# Antibody Fv variants against the transcriptional antiterminator Rof

Target, Rof from Gammaproteobacteria: MTSDYTPISCELYSEYELAIMRGRTLKVRWKDRYGMDRVETLRPTDLRTRRHAEFMIARNQLGQRRVLRLDRIVETQERGEA

Starting Fv, numbered sequentially along each chain: VH: QVQLQESGPGLVKPSETLSLTCTVSGFITRYDYFHWVRQAPGKGLEWLGVINYNGNTVYNTPFTSRLTISVDTSKNQFSLKLSSVTAADTAVYYCAREDDDFLLHWGQGTLVTVSS VL: EIVLTQSPDFQSVTPKEKVTITCRASQSVEDLLHWYQQKPDQSPKLLIKHASTLASGIPSRFSGSGSGTDFTLTINSLEAEDAATYYCQQSEGVPDTFGQGTKLEIK

All structures and binding changes here came from a model's assessment of each predicted interface, not from measurement.

## Heavy-chain Y31R/D100R

Predicted affinity was far lower for heavy-chain Y31R/D100R than for the starting Fv. Y31 had rested against Rof E40 and L62 and hydrogen-bonded to Q61. D100 had lain against Rof Q64 and R65, bonding to the R65 backbone. The mutant could not be placed reliably; added positive charge may suit this arginine-rich surface poorly.

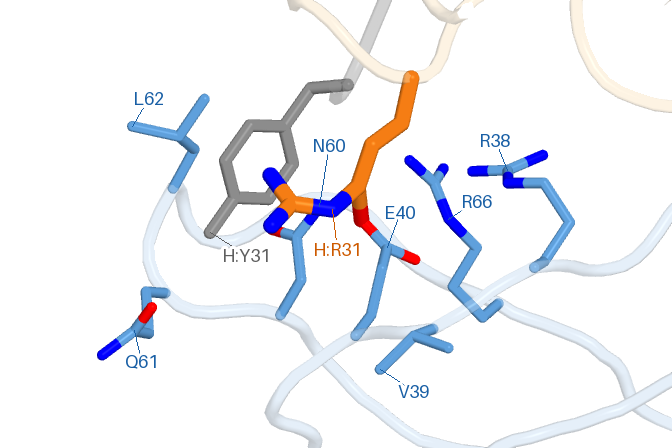
Heavy-chain Y31R (old side chain gray, new orange) near Rof E40, Q61 and L62 (blue). Each close-up shows one of several predicted models, with close polar atoms joined by dashes; a bond that most other predictions lack is treated as absent in the text.

## Light-chain E30Y/H50D

Light-chain E30Y/H50D came out far behind in the prediction. Y30 touched Rof R50, A53 and F55 but gave up E30's salt bridge to R50, while D50 replaced histidine packing with a salt bridge to Rof R65. Hydrogen bonds elsewhere also rearranged, and neither substitution could be blamed alone.

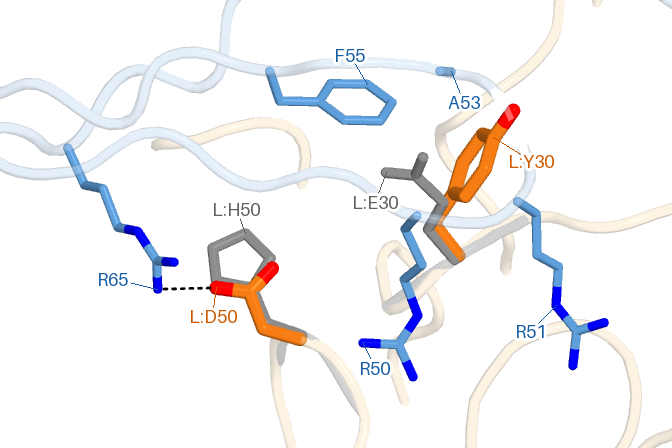
Light-chain E30Y/H50D near Rof R50, F55 and R65, with the old binder overlaid on the new pose.

## Light-chain D96S

Light-chain D96S lowered predicted affinity. The aspartate had formed a salt bridge with Rof R33 and a hydrogen bond with Y34, whereas serine made no lasting contact. Heavy-chain E98 picked up a bond to Rof Y34, apparently too little to compensate.

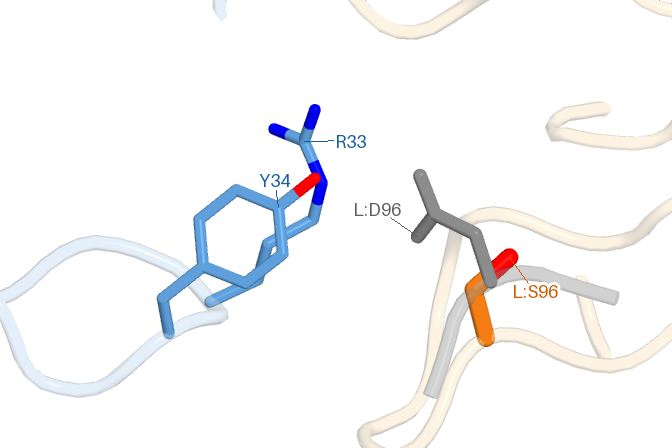
Light-chain D96S beside Rof R33 and Y34.

## Heavy-chain D100W

The heavy-chain D100W mutant fell behind in the prediction. Tryptophan lay against Rof R66 and V67 instead of Q64 and R65, and the bond to the R65 backbone disappeared. Heavy-chain Y31 and Y33 lost hydrogen bonds too, suggesting that the bulky ring disturbed its surroundings.

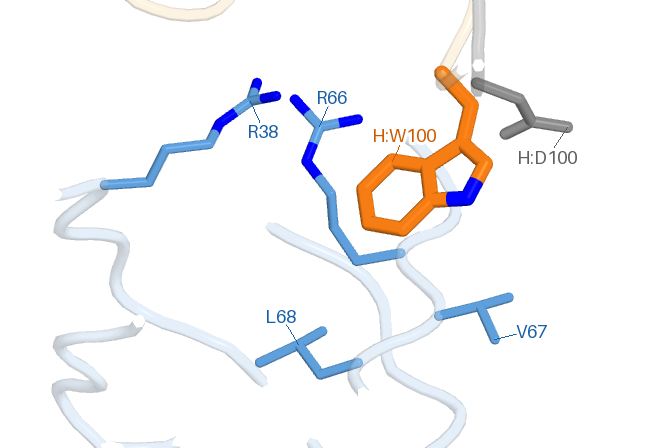
Heavy-chain D100W near Rof R66 and V67, with the old binder overlaid on the new pose.

## Heavy-chain Y31P

With heavy-chain Y31P, predicted affinity was lower. Proline only grazed Rof R38 and E40, lacking tyrosine's reach to Q61 and L62. The pose shifted and light-chain E92 lost its salt bridge to Rof R50, so the tyrosine may help seat the whole Fv.

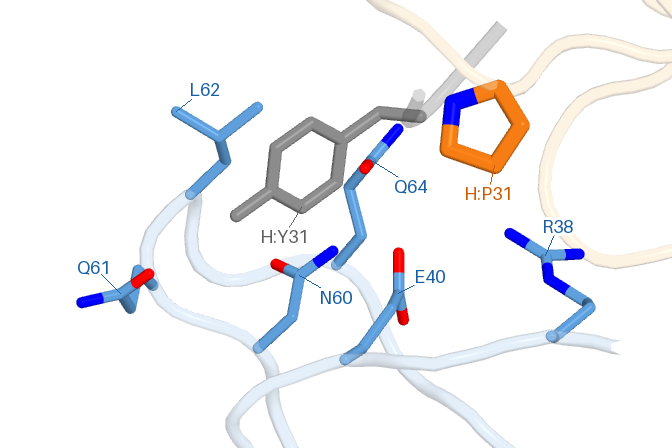
Heavy-chain Y31P with Rof R38, E40, Q61 and L62.

## Heavy-chain E98Q

Heavy-chain E98Q came out ahead in the prediction and replaced the starting Fv as the incumbent. Glutamate had only brushed Rof R33, Y34 and R38, and the similarly sized, neutral glutamine was also peripheral. The backbone of heavy-chain R30 gained a hydrogen bond to Rof R38, so the benefit may have been indirect.

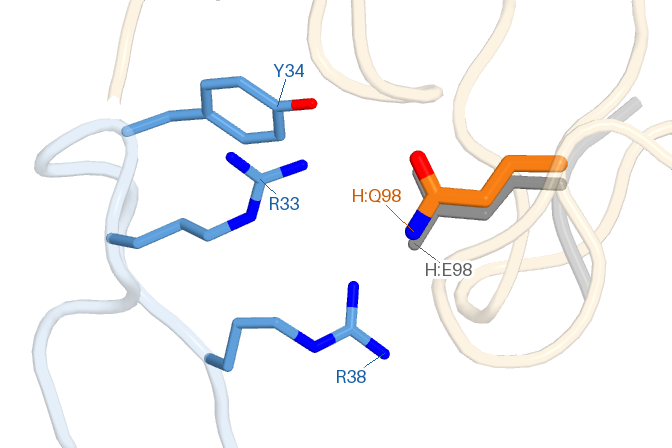
Heavy-chain E98Q near Rof R33, Y34 and R38.

## Heavy-chain D100Y

Predicted affinity dropped far below the incumbent's with heavy-chain D100Y. The ring spread over Rof R65, R66 and V67 without bonding to the R65 backbone. Heavy-chain D99 lost its bond to Rof Q64, and light-chain D31 its salt bridge to Rof R65. Aromatic packing again seemed a poor exchange for polar contacts.

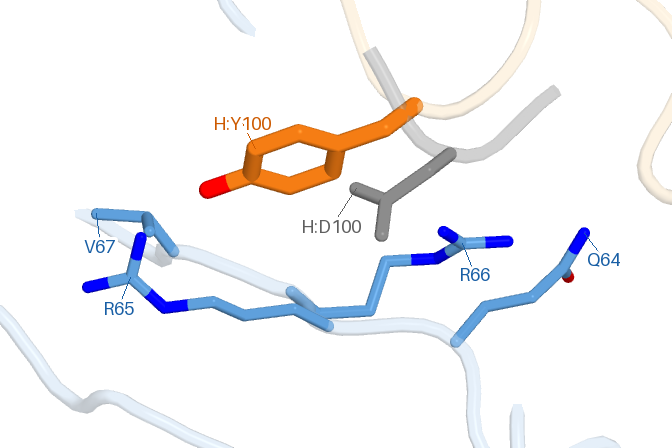
Heavy-chain D100Y alongside Rof Q64 through V67.

## Heavy-chain Y33V

Heavy-chain Y33V finished about level in the prediction and was not kept. Valine gave up tyrosine's hydrogen bonds to Rof D32 and R38 and most of its packing. New contacts from heavy-chain H35, V50 and N52, to Rof Y34, M36 and the D37 backbone respectively, may have offset the loss.

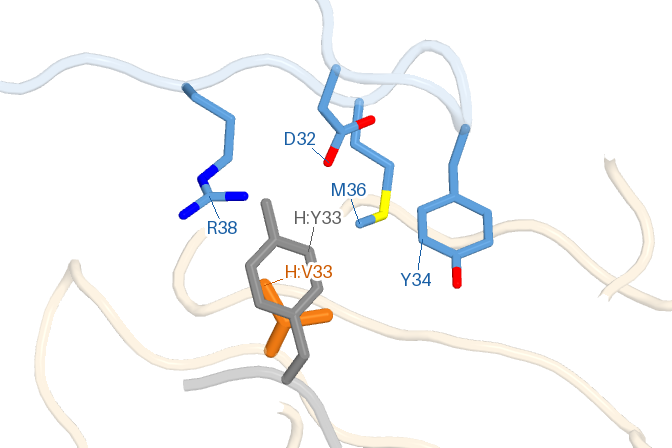
Heavy-chain Y33V among Rof D32, Y34, M36 and R38.

## Heavy-chain D100K / light-chain G93D

Heavy-chain D100K / light-chain G93D gave much lower predicted affinity. D100 had bonded to the Rof R65 backbone, and the G93 backbone to Rof R33. The mutant's placement was too uncertain to show what replaced either contact.

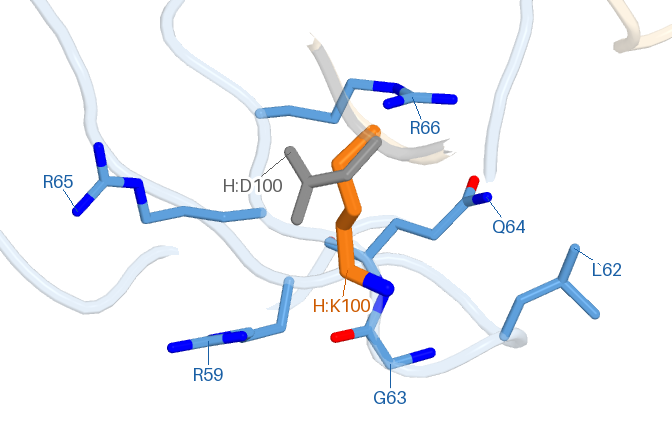
Heavy-chain D100K, superimposed on the earlier design's pose, near Rof Q64, R65 and R66.

## Heavy-chain Y31S

The prediction put heavy-chain Y31S far behind. Serine bonded to Rof R38 through its backbone but lost the packing against E40 and L62 and the bond to Q61. As with proline, a small residue seemed unable to cover this patch.

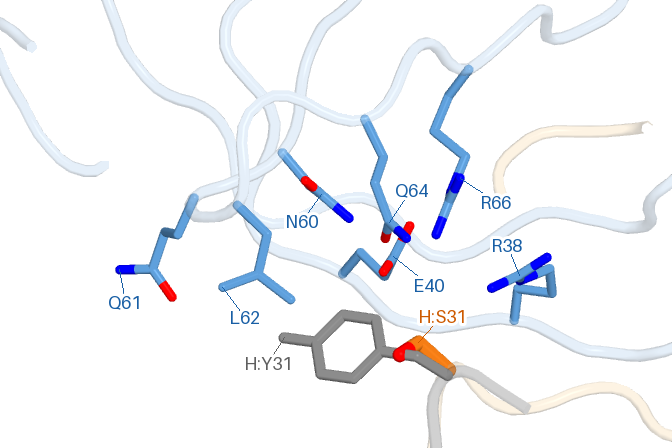
Heavy-chain Y31S facing Rof R38, E40, Q61 and L62.

## Heavy-chain D99E / light-chain G93S

Predicted affinity was far lower for heavy-chain D99E / light-chain G93S. The longer acid lost D99's hydrogen bond to Rof Q64, and serine lost glycine's backbone bond to Rof R33. Light-chain D31 also parted from Rof R65. Side-chain length or glycine's backbone freedom may have mattered, but the pair left that unresolved.

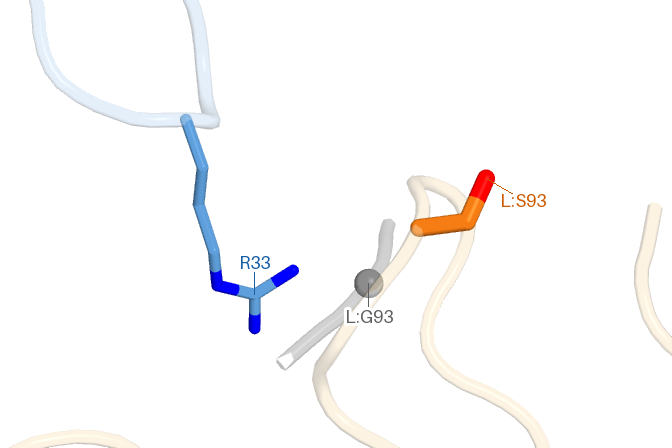
Light-chain G93S beside Rof R33.

## Heavy-chain D100Q

Heavy-chain D100Q came out behind in the prediction. Glutamine still touched Rof Q64 and bonded to the R65 backbone, but no longer packed against R65, and heavy-chain R30 lost its bond to Rof R38. Aspartate's charge or shorter reach therefore probably counted alongside its hydrogen bond.

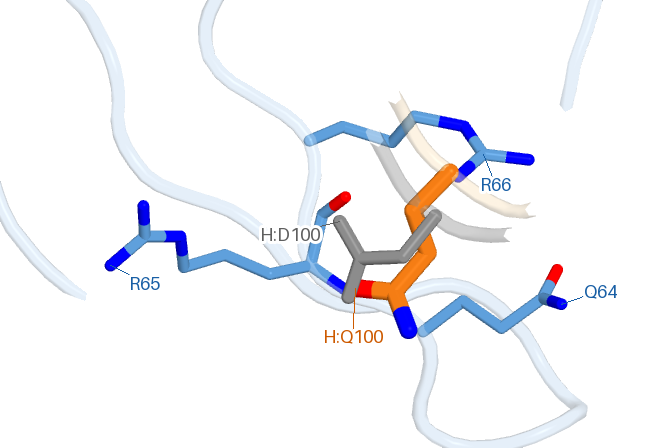
Heavy-chain D100Q with Rof Q64, R65 and R66.

## Light-chain S91A/V94D

Light-chain S91A/V94D raised predicted affinity and joined heavy-chain E98Q in the incumbent. A91 kept the backbone bond to Rof R33, which needs no serine hydroxyl. D94 stayed against Rof Y34 but lost valine's contact with R33, while heavy-chain V58 gained packing against Rof M36. Extra negative charge may have suited the basic surface, though no new salt bridge appeared and neither substitution was tested alone.

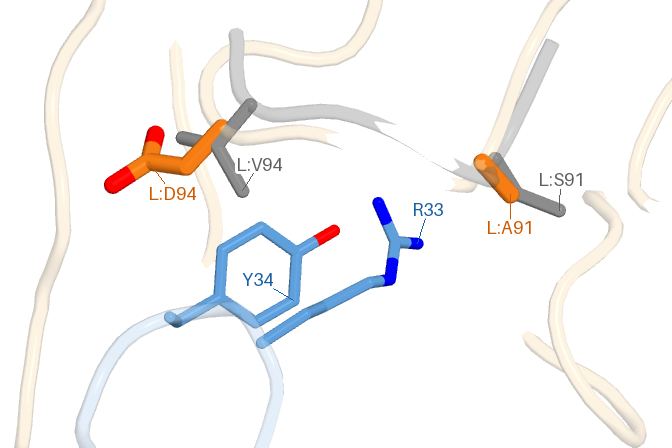
Light-chain S91A/V94D near Rof R33 and Y34.

## Heavy-chain R30K/Q98G

Heavy-chain R30K/Q98G ended far behind in the prediction. K30 merely skimmed Rof V39, losing the backbone bond to R38, and G98 made no stable contact. Heavy-chain D99 traded Rof Q64 for a salt bridge with R66, and heavy-chain D100 approached the like-charged Rof D32. Glycine may have loosened CDR-H3, although its effect was not isolated.

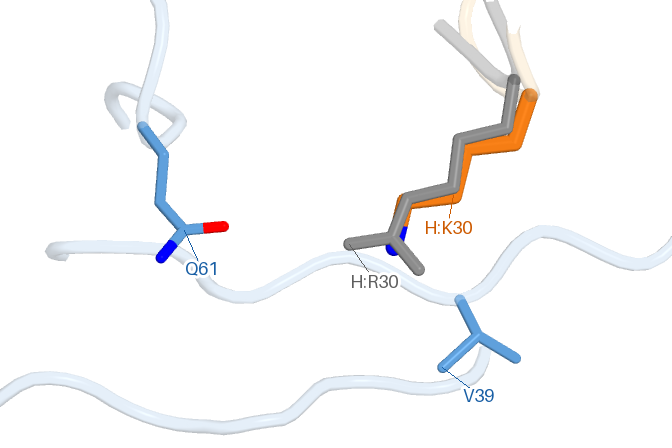
Heavy-chain R30K near Rof V39 and Q61.

## Heavy-chain D100K / light-chain D31L

Much lower predicted affinity followed heavy-chain D100K / light-chain D31L. Both aspartates had engaged Rof R65, with D31 salt-bridging to it and to R48. No dependable pose emerged, as with the other mutants carrying a basic residue at heavy-chain position 100.

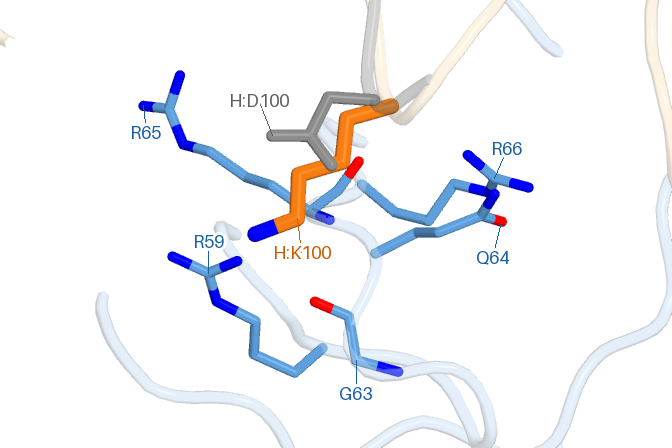
Heavy-chain D100K, superimposed on the earlier design's pose, with Rof R59, Q64 and R65.

## Light-chain D96K

Light-chain D96K left the Fv far behind in the prediction. It put a positive charge where aspartate had paired with Rof R33 and bonded to Y34. Repulsion from R33 was a plausible cause, but the modelled complex was too uncertain to confirm it.

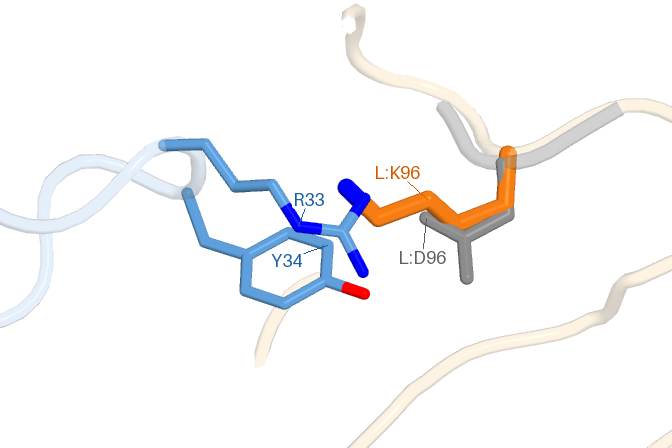
Light-chain D96K, superimposed on the earlier design's pose, beside Rof R33 and Y34.

## Light-chain E30D

Predicted affinity was higher with light-chain E30D, which was kept. In the incumbent, E30 had touched Rof R50 without its original salt bridge. Aspartate retained that packing and formed salt bridges with both R48 and R50, suggesting that the shorter side chain positioned its charge better.

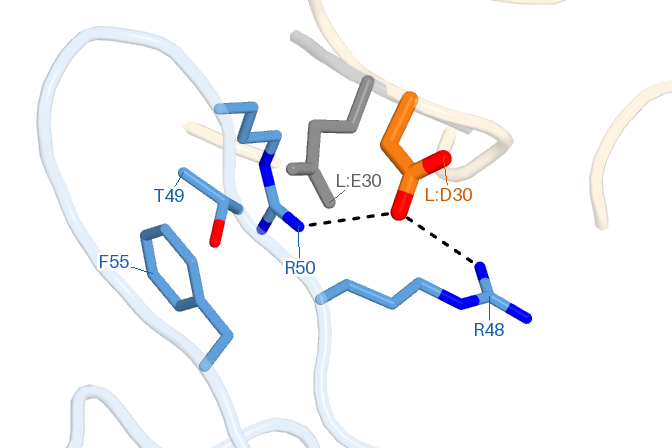
Light-chain E30D near Rof R48, R50 and F55.

## Heavy-chain E98Q / light-chain E30D/S91A/V94D

The best design overall combined these substitutions, with a confidently modelled interface and far higher predicted affinity than the starting Fv.

Final Fv: VH: QVQLQESGPGLVKPSETLSLTCTVSGFITRYDYFHWVRQAPGKGLEWLGVINYNGNTVYNTPFTSRLTISVDTSKNQFSLKLSSVTAADTAVYYCARQDDDFLLHWGQGTLVTVSS VL: EIVLTQSPDFQSVTPKEKVTITCRASQSVDDLLHWYQQKPDQSPKLLIKHASTLASGIPSRFSGSGSGTDFTLTINSLEAEDAATYYCQQAEGDPDTFGQGTKLEIK

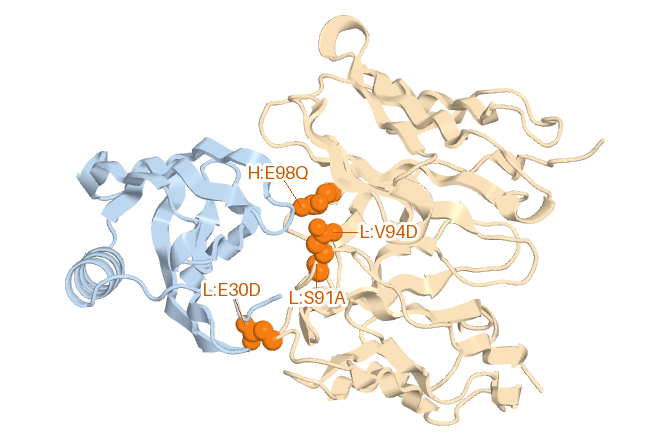
The final complex, with Rof pale blue, the Fv pale orange and side chains differing from the start as orange spheres.

The predictions favored acidic side chains facing Rof's arginines: light-chain D30 at R48 and R50, D31 at R48 and R65, E92 at R50 and R51, and D96 at R33. Heavy-chain D99 and D100 supplied short, polar partners for Rof Q64 and R65.

Packing favored the large aromatic heavy-chain Y31 over Rof E40, N60 and L62, while heavy-chain Y33 tolerated valine. Hydrophobic heavy-chain W47, V50 and V58 met Rof Y34 but were never varied. Glutamine was preferred at heavy-chain 98, as was the light-chain A91/D94 pair.

The predictions argued against small residues at heavy-chain 31, aromatics or glutamine at heavy-chain 100, and removing the acid at light-chain 96. Every mutant that turned an interface aspartate into lysine or arginine had far lower predicted affinity.